# Interface note: a nanobody against the DUF6916 domain-containing protein from Sphingomonadales

Target sequence, DUF6916 domain-containing protein: MSDLTVDDFAVGEDYSVGAAEGLVLHLDLVQPLPQAVREGGGFRLEFVGPTAPVLPQAIYALSRDGEQRDIFLVPVARDARGVRYEAIFN

Starting nanobody sequence: EVQLVESGGGLVQPGGSLRLSCTASGMIYGIISMGWYRQAPGNQRELAATISRYDLPTYADSVKGRFTISRDKNTVYLQMNSLKPEDTAVYYCHLLLRLPGASLGPYWGQGTQVTVSS

Here is the predicted structure of the unmutated complex.
């Protein structure tokens, strides 16, 4: 069980994906989910990555500043900025 | 309670086609994705194809160009063309949804056998 909270993430942070050499995800949205059951409050993240490849939904090791976190990502949309992924912490 | 009703499996010759369908019913608030995972004997369950709430499809490399996923409201379809013996597996409908005040849960169908043999 992760102890992550909404305060562990900030818009503008970049994460590398451990299984995908050179792939960087940009954290574009951090949104509280006050009705979630998660201790410390639930939250939702949106990441933007390159237009290709589209990562299938799975748990990915996301790394920043020497810290690695296993996060379940779901590709939800593709637009001019790239592929948008959602992570939900309930 | 959420229910998934699957159909469309069966026995087909190599090169043939099948179309799977899965309809989600019950208390559906927010679909995140729907799709299909498959499991061959002795293997782990693997993603075959998914489609997001905004209709963005993804595919396993092994099925790209042969399988097409589509969605109409709460029903997801998997068109499987140019079937090969290695596509033989139980195909499980997969629903990921957000429920108010509850854990995000994957929901799974009962499984539909697809057999590709001469």
């Amino acid at each position: 069980m992760s102890d992550l909270t909404v305060d562990d993430f900030a818009v503008g942070e970049d994460y590398s994906v451990g299984a995908a050499e050179g792939l960087v995800l940009h954290l574009d949205l951090v949104q509280p989910l006050p009705q979630a059951v998660r201790e410390g409050g639930g939250f939702r993240l949106e990441f933007v990555g390159p237009t290709a490849p589209v990562l299938p939904q799975a748990i990915y090791a996301l790394s920043r500043d020497g810290e690695q976190r296993d996060i379940f990502l779901v590709p939800v949309a593709r637009d001019a900025r790239g592929v948008r992924y959602e992570a939900i912490f309930n | 309670e959420v229910q998934l009703v699957e159909s469309g499996g069966g026995l087909v010759q190599p090169g043939g086609s099948l179309r799977l369908s899965c309809t989600a019913s019950g208390m559906i608030y927010g679909i995140i994705s729907m799709g299909w995972y498959r499991q061959a004997p002795g293997n782990q369950r693997e993603l075959a194809a998914t489609i997001s709430r905004y209709d963005l499809p993804t595919y396993a490399d092994s099925v790209k160009g042969r399988f097409t996923i589509s969605r109409d409201k709460n029903t997801v379809y998997l068109q499987m063309n140019s079937l090969k013996p290695e596509d033989t597996a139980v195909y499980y409908c997969h629903l990921l949804l957000r429920l108010p005040g509850a854990s995000l849960g994957p929901y799974w169908g009962q499984g539909t056998q697809v057999t590709v043999s001469s």

Structures and outcomes in this note are all computed, and no binding affinity is measured. Residues are numbered sequentially along each chain.

## CDR2 and CDR1 at the V74–A77 strand and Q57

Per the model, Y54R probably lowers affinity for the target by a wide margin. Y54 sits in the binder's CDR2, where its aromatic ring rests against target residues V76 and A77. With arginine there, the model does not settle on a binding pose, so no replacement contacts can be read. A likely reason is that a charged side chain is poorly suited to two small nonpolar neighbors. The starting design remains the current lead.

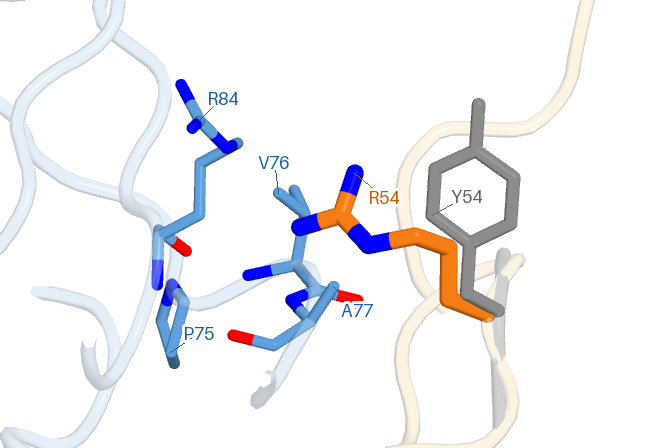
Close-up of Y54R laid onto the earlier design's pose, with the old side chain gray, the new one orange, and target residues P75, V76, A77 and R84 blue. The close-ups each come from a single predicted structure, whose polar contacts are dashed; the text follows the consensus of the predictions, so the two can differ.

Substitution set S33R, L96N, standing against the current lead: predicted to underperform it badly. In the lead, S33 of CDR1 hydrogen-bonds to target Q57, and L96 of CDR3 lies against target F72. The predicted pose of the double variant is too uncertain to show what becomes of either contact. Asparagine is polar where leucine offers a nonpolar surface to F72, which may contribute, but the two substitutions arrive together and their effects cannot be separated. Neither is kept.

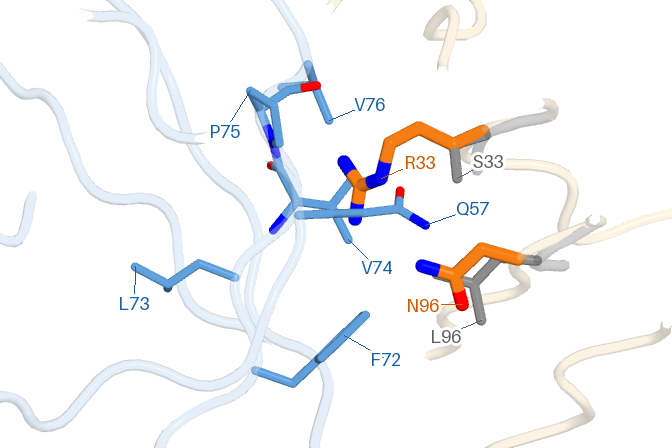
Close-up of S33R and L96N laid onto the earlier design's pose, with target residues Q57, F72, L73, V74, P75 and V76.

With S52L tried, binding to the target drops sharply, per model. S52 is a CDR2 residue whose side chain hydrogen-bonds to the backbone of target V76 while also touching that residue. Leucine has no side-chain group able to form a hydrogen bond, so losing this link is a plausible cause. The variant's own pose is unresolved, and the current lead stands.

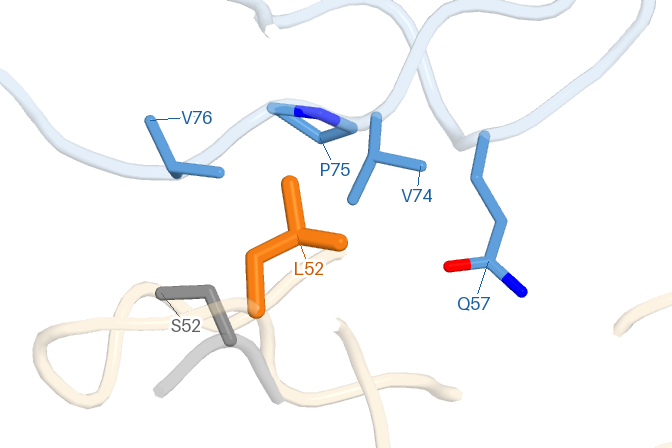
Close-up of S52L laid onto the earlier design's pose, with target residues Q57, V74, P75 and V76.

## The CDR3 loop at Q35 and the CDR2 strand contacts

Per the model, G101L probably lowers affinity for the target, and the predicted loss is large. G101 belongs to CDR3 and makes only slight contact with target Q35 and V37. Those contacts are too minor to explain the size of the drop. The added bulk of leucine, where glycine has no side chain, is one possible cause, but the model gives no dependable pose that would confirm it. Glycine stays at 101.

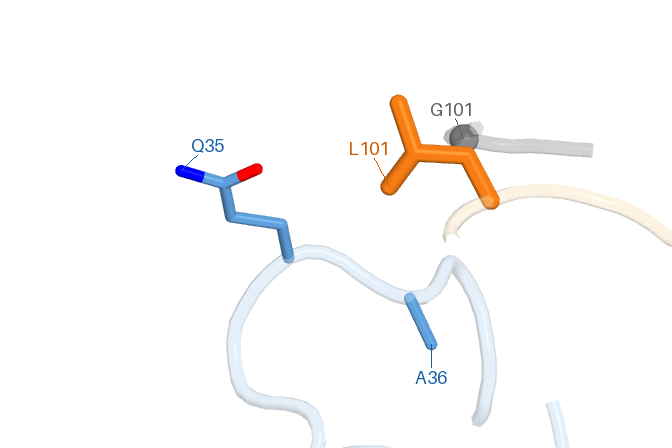
Close-up of G101L, with target residues Q35 and A36.

Substitution Y54S, standing against the current lead: predicted to fall far short of it. This is again the CDR2 position facing target V76 and A77. Serine carries no charge, but it is small and polar, and it probably leaves much of the nonpolar surface covered by the tyrosine ring without a partner. No trustworthy pose emerges for the variant, so the new contacts remain unknown. Y54 is retained.

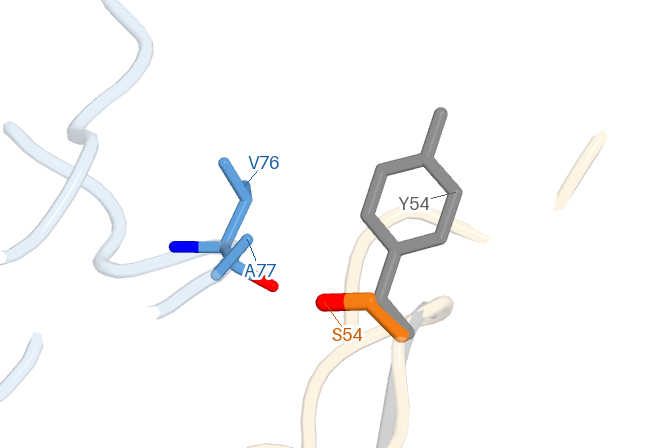
Close-up of Y54S laid onto the earlier design's pose, with target residues V76 and A77.

With L56N and L96G tried together, binding to the target drops steeply, per model. L56, in CDR2, lies along target P75, V76, A77 and R78; L96, in CDR3, meets target F72. Both substitutions remove a nonpolar side chain from a largely nonpolar contact, which probably weakens the interface. How the loss divides between them is unknown, and the model offers no reliable pose to help. The lead keeps both leucines.

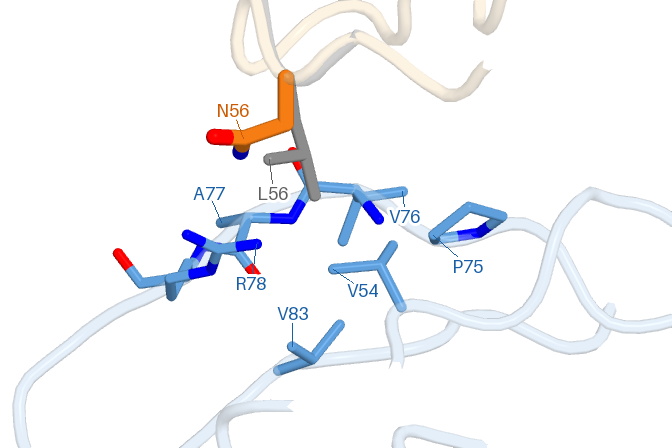
Close-up of L56N laid onto the earlier design's pose, with target residues V54, P75, V76, A77, R78 and V83.

Per the model, Y54K probably lowers affinity for the target by a wide margin. The tyrosine's contacts with target V76 and A77 are the ones at stake. Lysine is long enough to cover some surface, but its positive charge has no evident partner in those two residues, and this mismatch is a reasonable inference for the loss. The bound arrangement of the variant is not predicted with confidence. The current lead is unchanged.

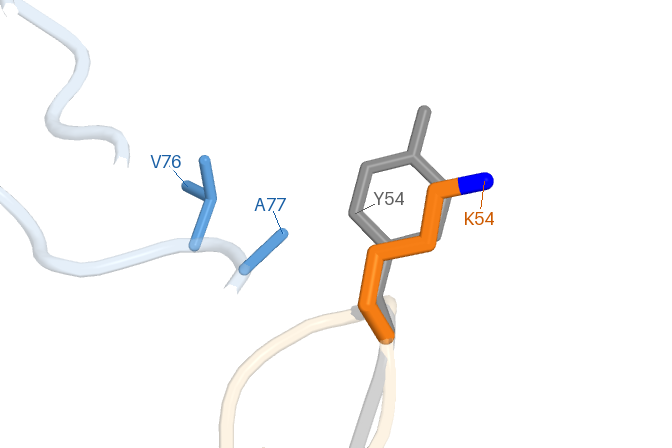
Close-up of Y54K laid onto the earlier design's pose, with target residues V76 and A77.

Substitution S52D, standing against the current lead: predicted to underperform it by a large amount. S52 contributes a side-chain hydrogen bond to the backbone of target V76, along with direct contact to that residue. Aspartate is polar too, but it brings a negative charge to a nonpolar neighbor, which probably counts against it. Whether any hydrogen bond survives cannot be told, because the predicted pose is unreliable. Serine is retained.

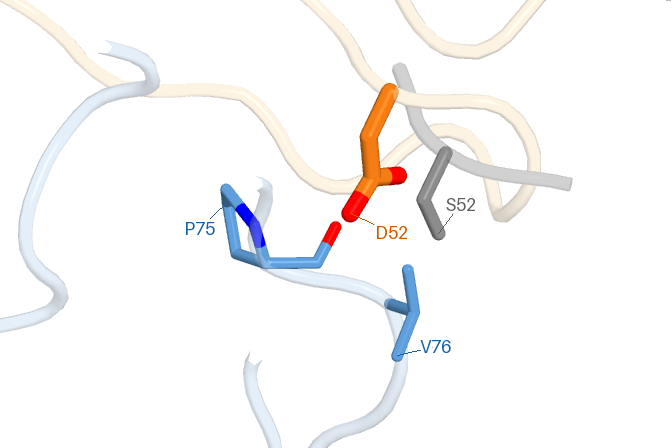
Close-up of S52D, with target residues P75 and V76.

## CDR3 at F72 and CDR1 at Q57

With L96Y tried, binding to the target drops, per model, though less severely than in the designs above. L96 in CDR3 rests against target F72. Tyrosine is aromatic, as F72 is, so a loss of nonpolar character alone is not a satisfying explanation; its larger size may be the difficulty. The variant's pose is not settled enough to decide. The lead continues with L96.

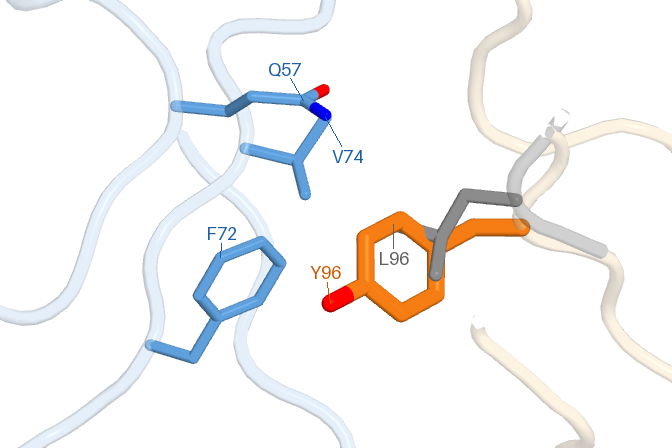
Close-up of L96Y, with target residues Q57, F72 and V74.

Per the model, the pair S33T, S103E probably boosts affinity for the target. In CDR1, T33 preserves the hydrogen bond to target Q57, consistent with threonine keeping serine's hydroxyl group. In CDR3, E103 touches target N90 only lightly, just as S103 does. The new contacts appear elsewhere: binder R53 forms a salt bridge with target E86, and L96 now reaches target V74 as well. These may help, but the gain cannot be assigned to either substitution alone. Both T33 and E103 enter the new current lead.

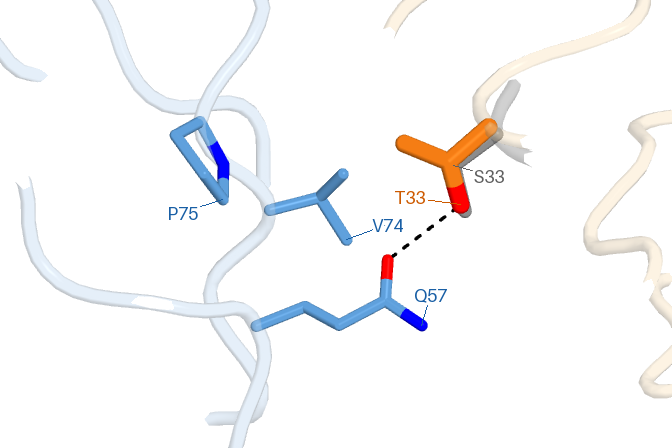
Close-up of S33T, with target residues Q57, V74 and P75.

## CDR2 position 56 and CDR3 at the L33–V37 loop

Substitution L56F, standing against the current lead: predicted to outperform it. In CDR2, L56 covers target P75, V76, A77 and R78. F56 holds all four and extends to V54 and V83, probably because the larger aromatic side chain covers more nonpolar surface. Other contacts shift too. Binder R98 moves out of its close approach to the like-charged target R44, touches L33, and hydrogen-bonds through its side chain to the backbone of P34. It gives up its contact with I88, which I32 now meets, while L96 loses V74. F56 is carried forward.

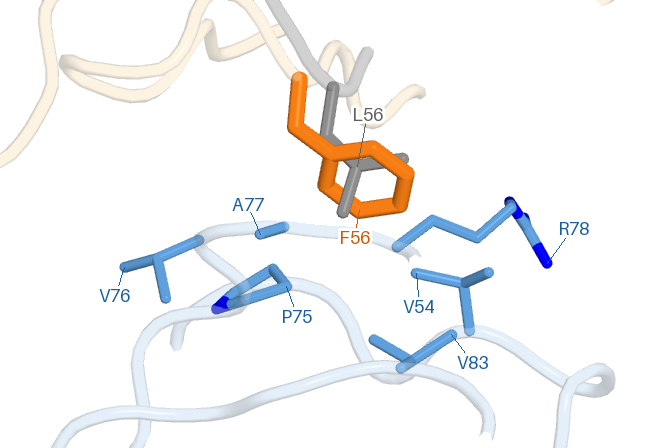
Close-up of L56F, with target residues V54, P75, V76, A77, R78 and V83.

With Y54H and G101Q tried together, binding to the target drops sharply, per model. H54 still touches target V76, as Y54 does in the current lead. At 101, the backbone-to-backbone hydrogen bond with target Q35 disappears, and the glutamine side chain lies against V37 instead. Nearby, P100 gains a backbone-to-backbone hydrogen bond with V37, but R98 loses its contact with L33 and its hydrogen bonds to the P34 backbone and to N90. It returns to I88 and to the neighborhood of like-charged R44. That lost polar bonding probably matters, though the pair leaves each substitution's share unresolved. Neither is adopted.

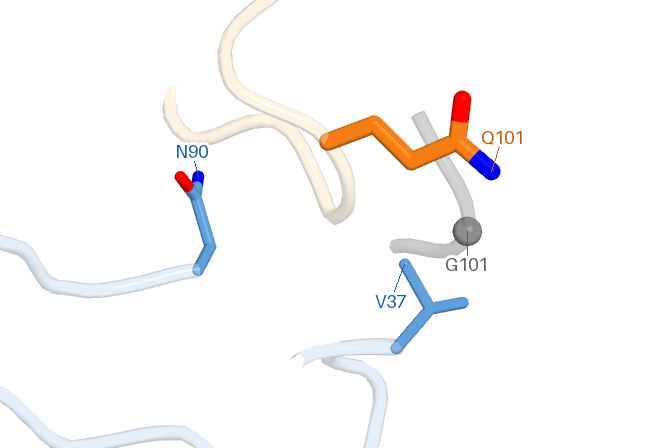
Close-up of G101Q, with the old binder laid onto the new pose and target residues V37 and N90.

## The CDR2 edge at V54, P56 and P75

Per the model, T58V probably boosts affinity for the target. T58 is a CDR2 residue lying against target P56 and P75. V58 keeps both contacts and adds V54. Valine is close to threonine in size but lacks the hydroxyl group, so a better match to these nonpolar neighbors is the likely reason. No other contact changes are noted. V58 joins T33, F56 and E103 in the current lead.

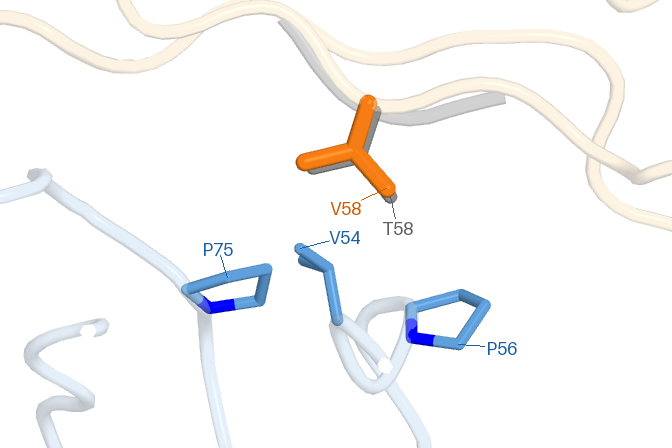
Close-up of T58V, with target residues V54, P56 and P75.

Substitution V58F, standing against the current lead: predicted to fall well behind it. F58 still meets target V54 and P56 and gains L55, but it loses P75. Elsewhere, binder R98 picks up contact with I88. Phenylalanine is as nonpolar as the site seems to ask for, so its greater bulk is the more likely problem. The lead keeps valine.

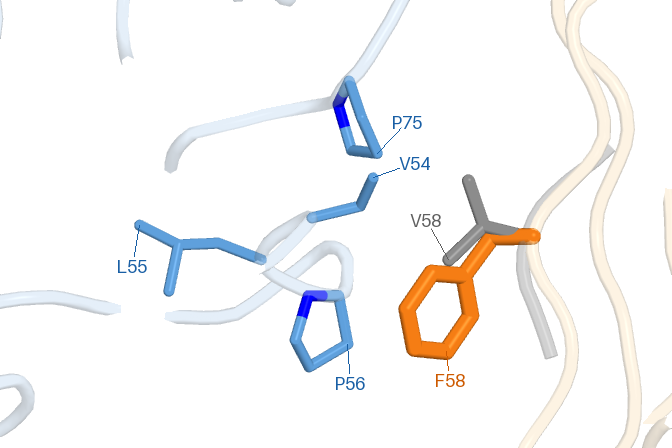
Close-up of V58F, with target residues V54, L55, P56 and P75.

With T50R tried, binding to the target drops by a wide margin, per model. T50, in CDR2, makes a modest contact with target Q57. Arginine is much longer and positively charged, while Q57 is uncharged and offers no balancing charge; this is a possible reason for the loss. The model reaches no firm pose, so the fate of the contact is unknown. T50 remains.

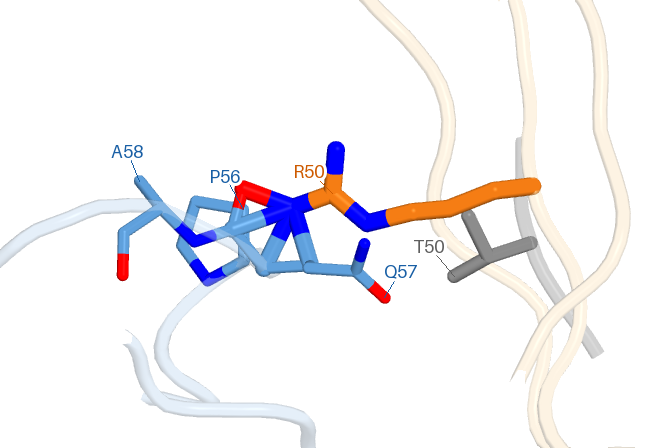
Close-up of T50R, with target residues P56, Q57 and A58.

## CDR3 at Q35–V37 and CDR2 position 56

Per the model, the pair G101M, A102H probably lowers affinity for the target, a clear loss but not an extreme one. M101 loses the backbone-to-backbone hydrogen bond that G101 shares with target Q35 and only grazes Q35, A36 and V37. H102 keeps the hydrogen bond from its backbone to target N90. R98 again gives up L33, the P34 backbone and its hydrogen bond to N90, moving back toward R44 and I88. Those lost hydrogen bonds probably contribute, but the effects of the two substitutions are not separated. The current lead is unchanged.

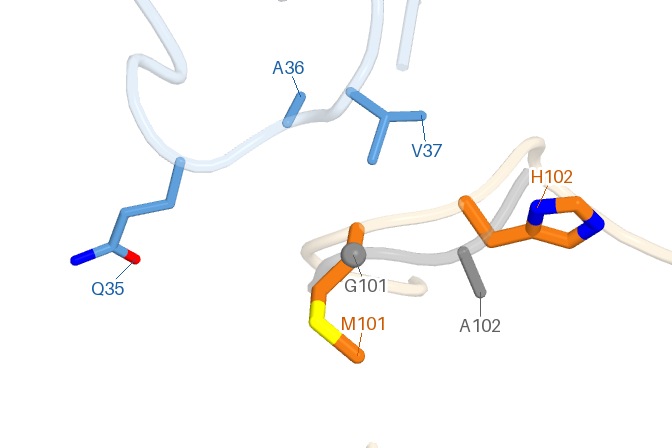
Close-up of G101M and A102H, with target residues Q35, A36 and V37.

Substitution set F56L, P106M, standing against the current lead: predicted to underperform it heavily. F56 covers target V54, P75, V76, A77, R78 and V83, whereas P106, in CDR3, has no steady contact with the target. Leucine's smaller nonpolar surface probably accounts for part of the loss. The contacts do not show what P106M adds, and the variant has no dependable pose. F56 and P106 both stay.

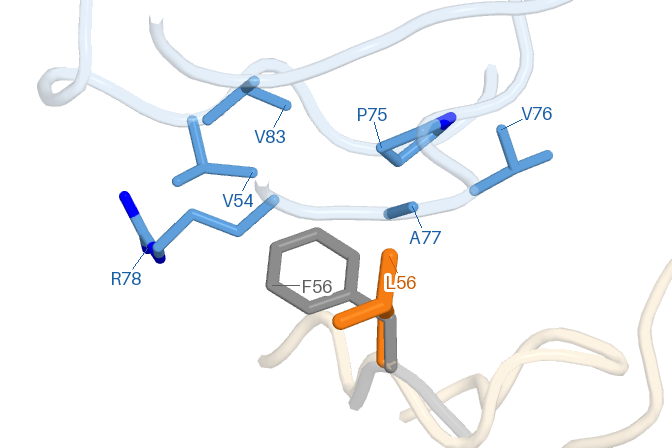
Close-up of F56L laid onto the earlier design's pose, with target residues V54, P75, V76, A77, R78 and V83.

## The complete interface

The best design overall carries S33T, L56F, T58V and S103E, and is predicted to bind far better than the starting nanobody. Its modelled interface is a confident one.

Final nanobody sequence: EVQLVESGGGLVQPGGSLRLSCTASGMIYGIITMGWYRQAPGNQRELAATISRYDFPVYADSVKGRFTISRDKNTVYLQMNSLKPEDTAVYYCHLLLRLPGAELGPYWGQGTQVTVSS

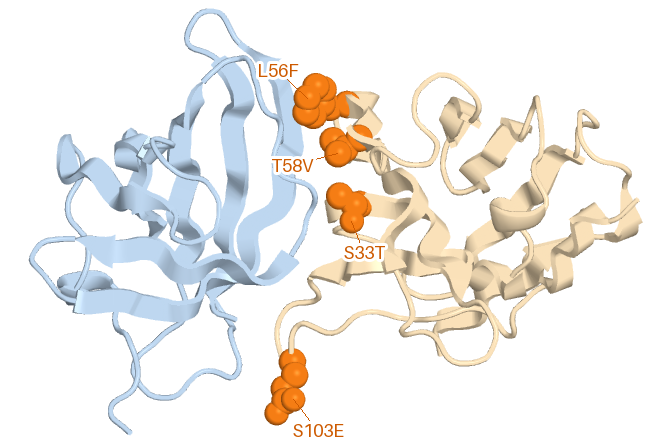
The whole final complex, with the target pale blue, the binder pale orange, and the side chains that differ from the start shown as orange spheres.

## What this target wants from a binder

The predictions favor a nonpolar CDR2 face against the target's V54, P56 and P75–A77, with side chains sized to each position. Position 56 favors a large aromatic: phenylalanine improves on leucine when tested alone. Position 58 favors compact, nonpolar valine over both threonine and the bulkier phenylalanine. Position 54 favors tyrosine over arginine, lysine or serine; histidine is tested only alongside a change at 101, so its own effect is open.

Polar contacts matter as well. Position 52 favors serine, which bonds to the V76 backbone, over leucine or aspartate. A small hydroxyl-bearing residue at 33 keeps the bond to Q57, though threonine's benefit is not separated from that of E103. Threonine at 50 is favored over arginine, the only alternative tried.

In CDR3, leucine at 96 suits F72 better than tyrosine does; asparagine and glycine also appear in losing designs, but only in combinations. Glycine is the safest choice at 101, where leucine alone is costly and the larger residues in both pairs coincide with losses. R98, never substituted itself, appears most useful when it bonds to the P34 backbone and N90, away from R44. Overall, the predictions advise against placing charge beside V76 and A77, excess bulk at 58, or any side chain at 101 that might disturb the CDR3 loop.